An aspartate stands out on one strand of the target, a nuclear transport factor 2 family protein from Actinomycetes, where it meets a pair of arginines from a designed nanobody. The structures and binding effects described here are all predictions, not measurements.

Target sequence: MSCRAVVIFHVLPTIPEEVDTVVERILVDGPDAVVAGEIRQTARATRRPYRARFALHLTVENGLITRHHVYEDSLTVARAFDPN

Starting nanobody: EVQLVESGGGLVQPGGSLRLSCAASGFTFSGRIMAWFRQAPGKEREGVSGILTSDGFTYYADSVKGRFTISSDNAKNTVYLQMNSLRPEDTAVYYCARINLIFFSSSGVYAYAYWGKGTLVTVSS

The two are predicted to dock like this:
């Protein structure tokens, strides 16, 4: 299964929580894919909504994700989780 | 609320063509991973094709590559699946899906889907 197949059809348990991800671009080079966009979530501990730009690097081998790494606006995320 | 309404299914002879439509509402259409899945009697639901509505990235399962074409019309909030050279093994209920990526730094990458009700495609003599 190619990287493209894993990104599009990797549908695992239906999760009822509201997460709204906007995807701007998907880039694929061999076994690697980068998904770039903006995620919108609520930090559970503080109940603060936030929007953070991200890039998700996936590596796929034999139809399985063997590596994933999220690069995101960590300051925005940290502020959303700050109890003050 | 997210709504996905499929249409265009029907009975067609082997070698024929059909065009499926998925009219979407209740969300901003651009920037979404939209996909077609299908489920034949007695089988698990399987991915057929996908499209990213922001940049036009597309994917096809090997079993349909070269015969099926996915497209979108962002002005109409609609995804299409053009199915050519149809075979009896393409018989299934076809579902439109909007796929939402979910990831947490410690938990991994997941997908969660909104589903349409499906449209039946029957390929038979």
């Amino acid at each position: 299964m190619s990287c493209r197949a894993v990104v599009i059809f990797h549908v695992l348990p239906t999760i009822p929580e509201e997460v709204d991800t906007v995807v701007e671009r998907i880039l694929v080079d061999g076994p690697d894919a980068v998904v770039a966009g903006e995620i919108r979530q609520t930090a559970r501990a503080t109940r603060r909504p936030y929007r953070a730009r991200f890039a998700l690097h996936l590596t796929v081998e034999n139809g399985l994700i063997t590596r994933h790494h999220v690069y995101e606006d960590s300051l925005t995320v940290a502020r959303a989780f700050d109890p003050n | 609320e997210v709504q996905l309404v499929e249409s265009g299914g029907g009975l067609v002879q082997p070698g024929g063509s059909l065009r499926l439509s998925c009219a979407a509402s209740g969300f901003t259409f651009s920037g979404r991973i939209m996909a077609w899945f299908r489920q034949a009697p007695g089988k698990e639901r399987e991915g057929v094709s996908g499209i990213l509505t922001s940049d036009g990235f597309t994917y096809y399962a090997d079993s349909v590559k070269g015969r099926f074409t996915i497209s979108s019309d962002n002005a109409k909030n609609t995804v299409y699946l053009q199915m050519n050279s149809l075979r009896p093994e393409d018989t299934a209920v076809y579902y439109c899906a909007r796929i939402n990526l979910i990831f947490f730094s410690s938990s991994g990458v997941y997908a969660y889907a909104y589903w349409g009700k499906g449209t039946l495609v029957t390929v038979s003599s």

Numbering runs sequentially along each chain, not by an antibody scheme. The binder's CDR1 and CDR2 loops lie along the target strand from D20 to V28, CDR2 also covers the helix around I8, and CDR3 reaches a hydrophobic sheet surface. Each mutant is made from, and compared with, the best design so far, called the template.

Q: Binder G108, in CDR3, only grazes target H68. Would G108N tighten or loosen the grip on the target?

A: Neither, likely: predicted binding is about the same, and the template stays. Asparagine also just brushes H68, apparently adding little.

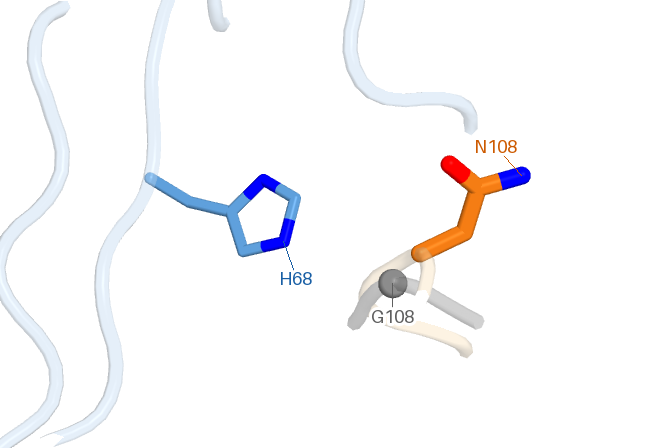
G108N beside target H68, with the old side chain gray, the new one orange and target residues blue. The close-ups each come from a single predicted structure, whose polar contacts are dashed; the description keeps to bonds found in a majority of the models.

Q: In CDR2, binder L52 rests against target V23, R25 and I26, while binder D55 forms a salt bridge with R25 and a hydrogen bond to the I26 backbone. Comment on whether L52F with D55P favours or disfavours binding.

A: The pair strongly disfavours predicted binding and is dropped. No reliable bound arrangement emerges. Phenylalanine may crowd the strand, and proline cannot replace aspartate's polar bonds, but their effects cannot be separated.

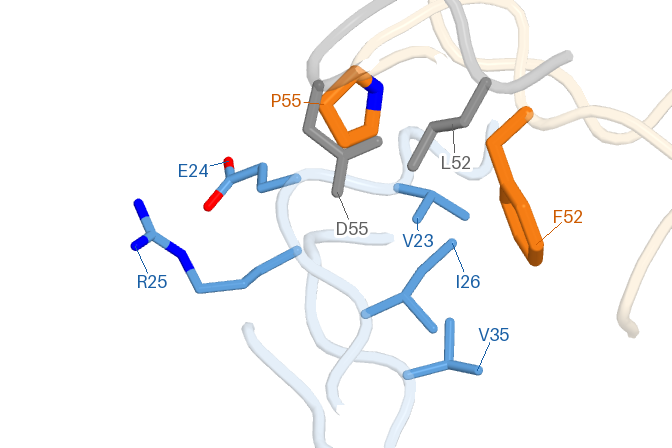
L52F and D55P with target V23, E24, R25, I26 and V35.

Q: Binder F104, in CDR3, has no consistent target contact. Does F104Y reduce binding?

A: No, predicted binding holds, and the template is unchanged. Tyrosine hydrogen-bonds to target E17, perhaps merely replacing bonds to water.

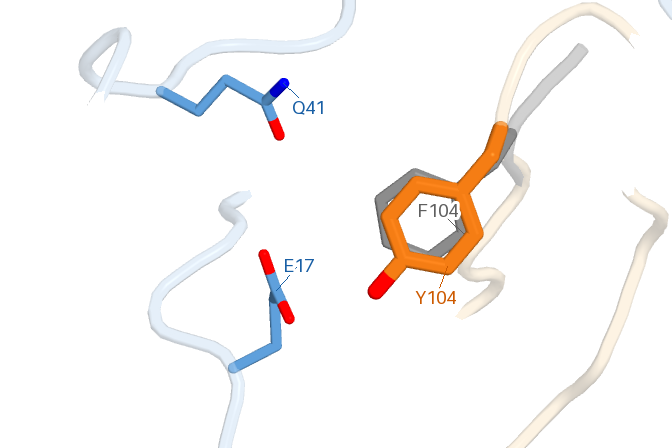
F104Y near target E17 and Q41.

Q: Binder D55 pairs with target R25 and bonds to the I26 backbone. Would D55E tighten or loosen the grip?

A: Neither, by prediction, so D55 stays. Glutamate keeps both interactions while some packing elsewhere rearranges, suggesting that either length of acid serves.

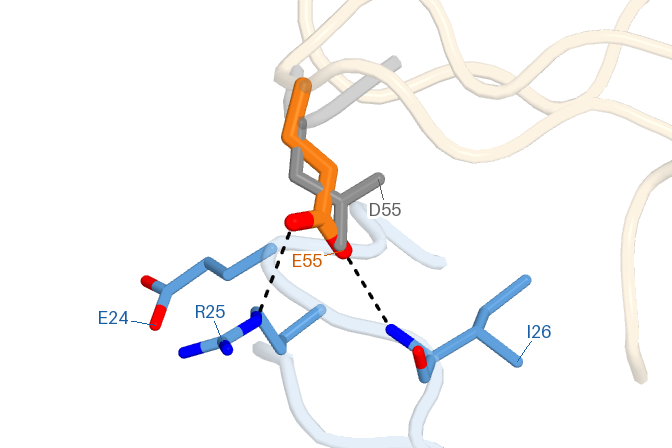
D55E beside target E24, R25 and I26.

Q: Binder L52 sits against target V23, R25 and I26. Comment on whether L52Y alone favours or disfavours binding.

A: It heavily disfavours computed binding, and leucine stays. The mutant cannot be placed on the target with confidence. This single mutation suggests that a rigid aromatic ring fits poorly in leucine's space.

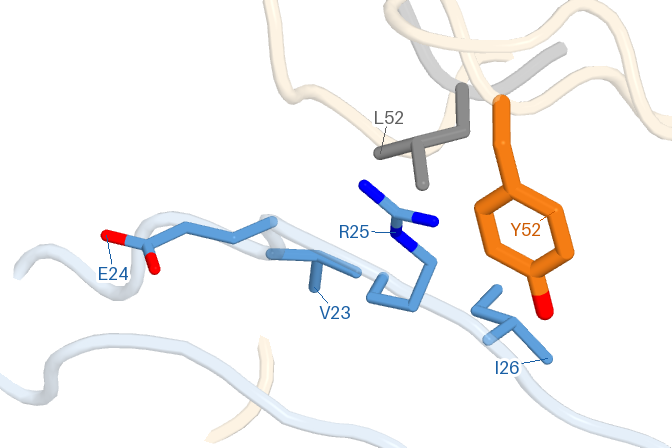
L52Y with target V23, E24, R25 and I26.

Q: In CDR3, binder L101 hydrogen-bonds through its backbone to target T21, and binder F103 lies against target I39, F54 and V70. Does L101T with F103I reduce binding?

A: Yes, predicted binding falls sharply, and both are discarded. No dependable complex is found. Smaller side chains may underfill this hydrophobic region, though either mutation could be responsible.

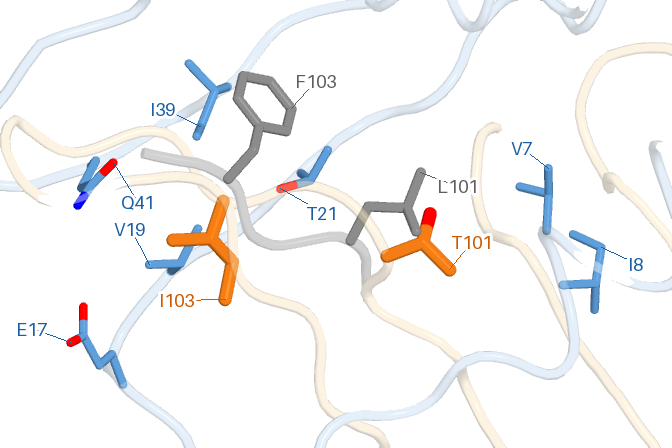
L101T and F103I with target residues including V19, T21 and I39.

Q: Binder S54, in CDR2, touches target E24 and hydrogen-bonds to the backbones of V23 and E24. Would S54T tighten or loosen the grip?

A: Probably neither: modelled binding is similar, and serine stays. Threonine keeps the V23 bond and E24 packing but loses the E24 bond. Elsewhere, binder T58 gains a backbone bond to target R4, so small gains and losses may cancel.

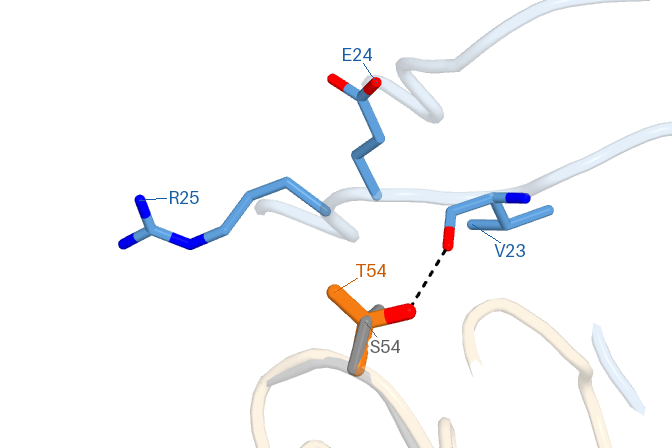
S54T beside target V23, E24 and R25.

Q: Binder D55 engages target R25 and I26, and binder I99, in CDR3, leans on target I8. Comment on whether D55P with I99F favours or disfavours binding.

A: The pair greatly disfavours predicted binding and is not kept. The binder's position becomes uncertain. Both mutants containing D55P fare badly, which casts suspicion on proline, but each carries another mutation that adds bulk.

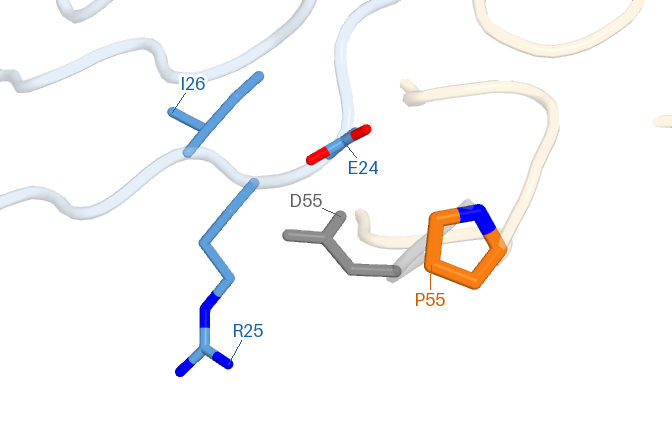
D55P with target E24, R25 and I26.

Q: Binder G50, in CDR2, lightly brushes target I8 and F9, and binder I99 contacts I8. Does G50W with I99W reduce binding?

A: Yes, it reduces predicted binding, so the template stands. W50 reaches target I26, W99 finds no lasting partner, and the binder shifts. Its framework F37 leaves target F9, and its D55 and F57 lose I26. The added bulk plausibly displaces the binder.

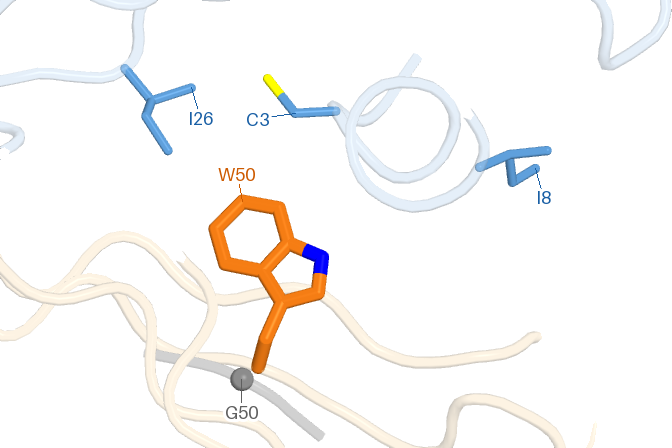
G50W with target C3, I8 and I26.

Q: Binder L52 contacts target V23, R25 and I26, while binder N100, in CDR3, hydrogen-bonds to the backbones of target V19 and T21. Would L52W with N100W tighten or loosen the grip?

A: Loosen it greatly, the prediction says, and neither is retained. No trustworthy binding geometry results. This fits crowding by aromatics at position 52, although losing asparagine's bonds may also matter.

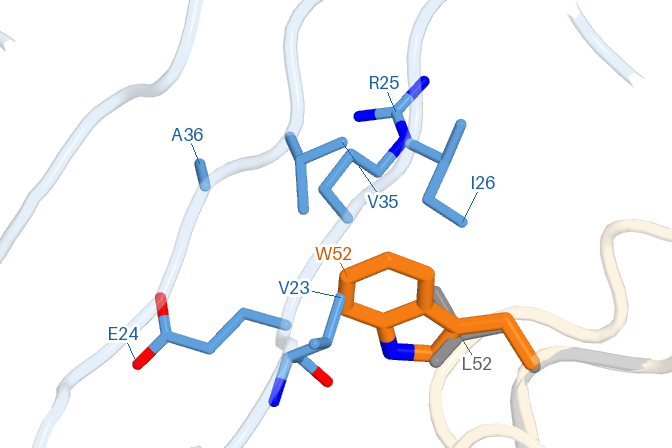
L52W laid onto the template's pose, with target residues including V23, R25, I26 and V35.

Q: Binder Y112, in CDR3, rests on target I15. Comment on whether Y112Q favours or disfavours binding.

A: It favours predicted binding, and this mutant becomes the template. Glutamine has no stable contact of its own. Binder I33 gains target I26 and binder L101 gains target V35, while binder Y59 loses target I8. Removing the ring may let the binder settle better, but the contacts offer no direct explanation.

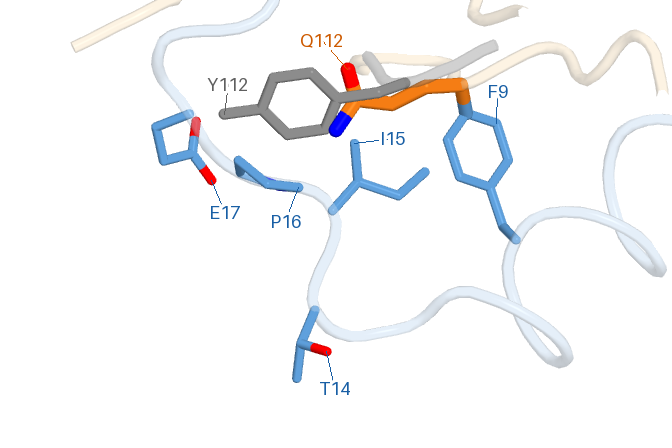
Y112Q near target F9, T14, I15, P16 and E17.

Q: In CDR3, binder S106 makes no persistent contact, and binder A111 just skims target F9. Does S106R with A111G reduce binding?

A: No, it increases predicted binding, and both enter the template. R106 still lacks a steady partner, but G111 forms backbone-to-backbone hydrogen bonds with target H10 and L12, and binder I102 meets target E17. Glycine may let the chains approach more closely, although neither mutation is tested alone.

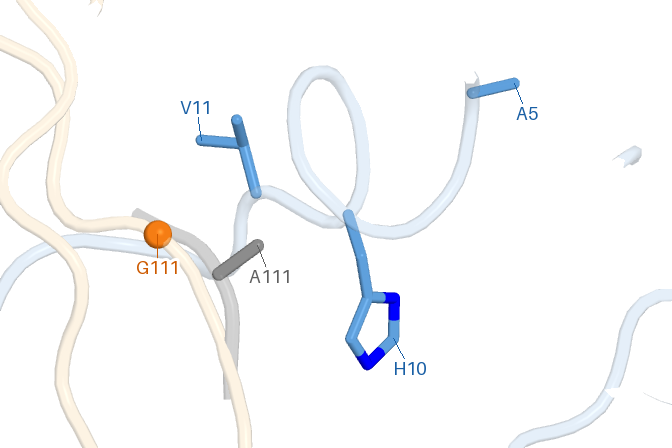
A111G with target A5, H10 and V11.

Q: In CDR2, binder G50 grazes target I8 and F9, and binder Y59 covers target R4, A5 and F9. Would G50M with Y59R tighten or loosen the grip?

A: Loosen it, as modelled, so both are dropped. M50 scarcely reaches target I26, and R59 moves to target V28. The binder shifts, and its F37 again loses target F9. Bulk at position 50 or a positive charge near target R4 could explain this.

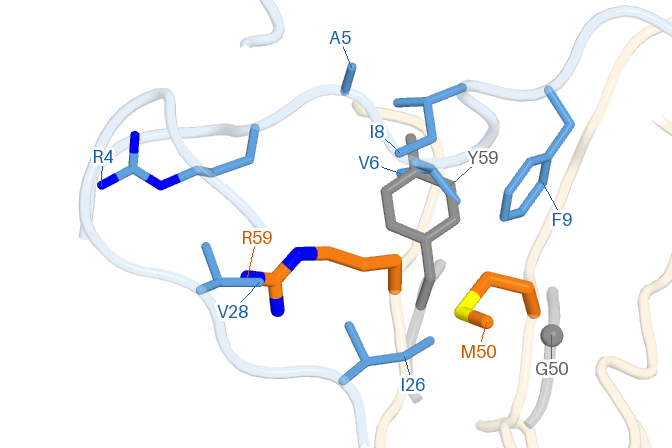
G50M and Y59R with target residues including R4, I8, F9, I26 and V28.

Q: In the current template, binder Q112 touches target T14. Comment on whether the reversal Q112Y favours or disfavours binding.

A: It disfavours computed binding, and glutamine stays. Tyrosine lies against target I15 and P16, yet glutamine is again preferred. The ring may hinder how CDR3 sits along this target loop, despite making contacts itself.

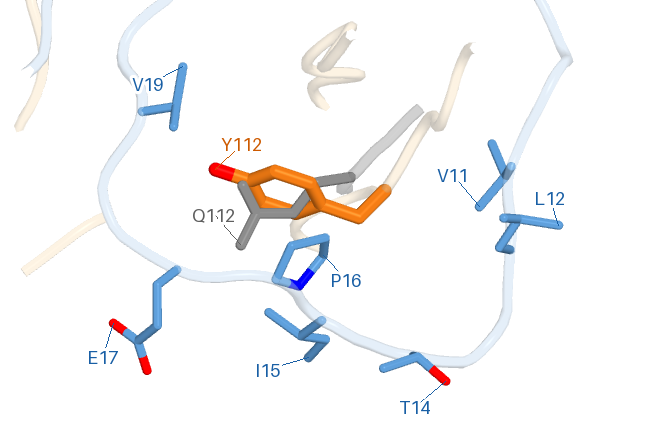
Q112Y with target residues including T14, I15 and P16.

Q: Binder Y59 lies on the target helix at R4, A5 and F9. Does Y59V reduce binding?

A: No, predicted binding rises, and valine joins the template. It keeps those contacts and adds target I8. Binder I99, Y110 and Q112 gain packing with target I8, T14 and P16 respectively, though binder R32 loses its bond to the target T21 backbone. A compact hydrophobic side chain seems to fit the helix more snugly.

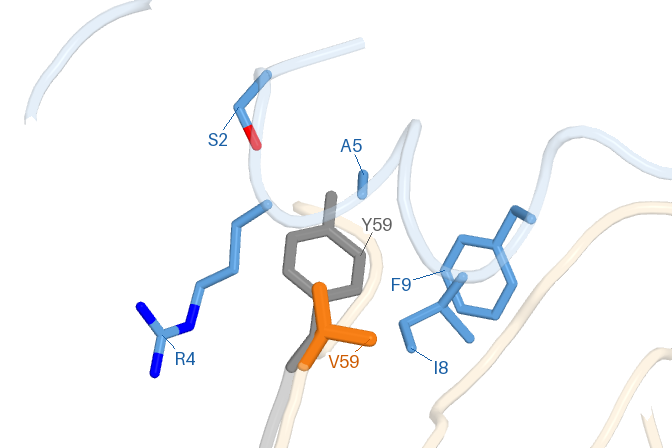
Y59V beside target S2, R4, A5, I8 and F9.

Q: Binder R32, in CDR1, forms a salt bridge with target D20. Would R32G tighten or loosen the grip?

A: Loosen it severely, by prediction, so arginine stays. No convincing complex remains. Glycine removes the charge and may make the loop floppier, and binder R98, the other partner of D20, apparently cannot compensate.

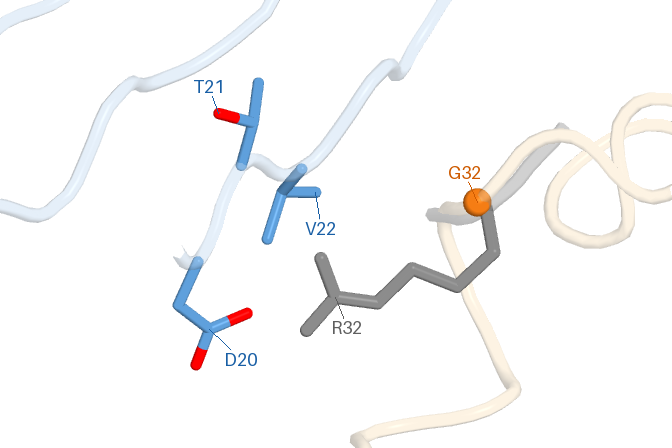
R32G with target D20, T21 and V22.

The best design carries Y59V, S106R, A111G and Y112Q. It is predicted to bind far better than the starting nanobody, with a confidently modelled interface.

Final sequence: EVQLVESGGGLVQPGGSLRLSCAASGFTFSGRIMAWFRQAPGKEREGVSGILTSDGFTVYADSVKGRFTISSDNAKNTVYLQMNSLRPEDTAVYYCARINLIFFSRSGVYGQAYWGKGTLVTVSS

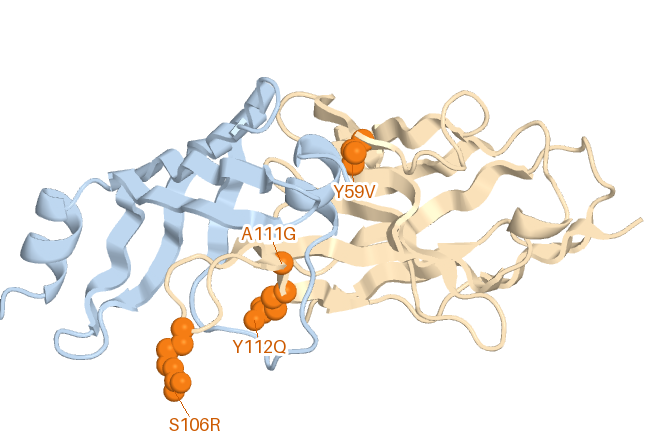
The whole final complex, with the target pale blue, the binder pale orange and side chains that differ from the start as orange spheres.

Along the target strand, the predictions favour complementary charges: binder R32, alongside R98, facing target D20, and either acid at position 55 facing target R25. Leucine suits position 52, and serine or threonine serves at 54. Against the target helix, they favour compact valine at 59, with glycine retained at 50.

In CDR3, the favoured design keeps N100 for bonds to the target backbone, and L101 and F103 for hydrophobic packing, though these were only mutated in pairs. Beside the target loop from H10 to P16, it has glutamine rather than tyrosine at 112, and glycine at 111, gained together with R106.

The predictions argue against aromatics at binder position 52 and against removing R32. Paired mutations also warn, less conclusively, against proline at 55, arginine at 59 and added bulk at 50, 99 or 100.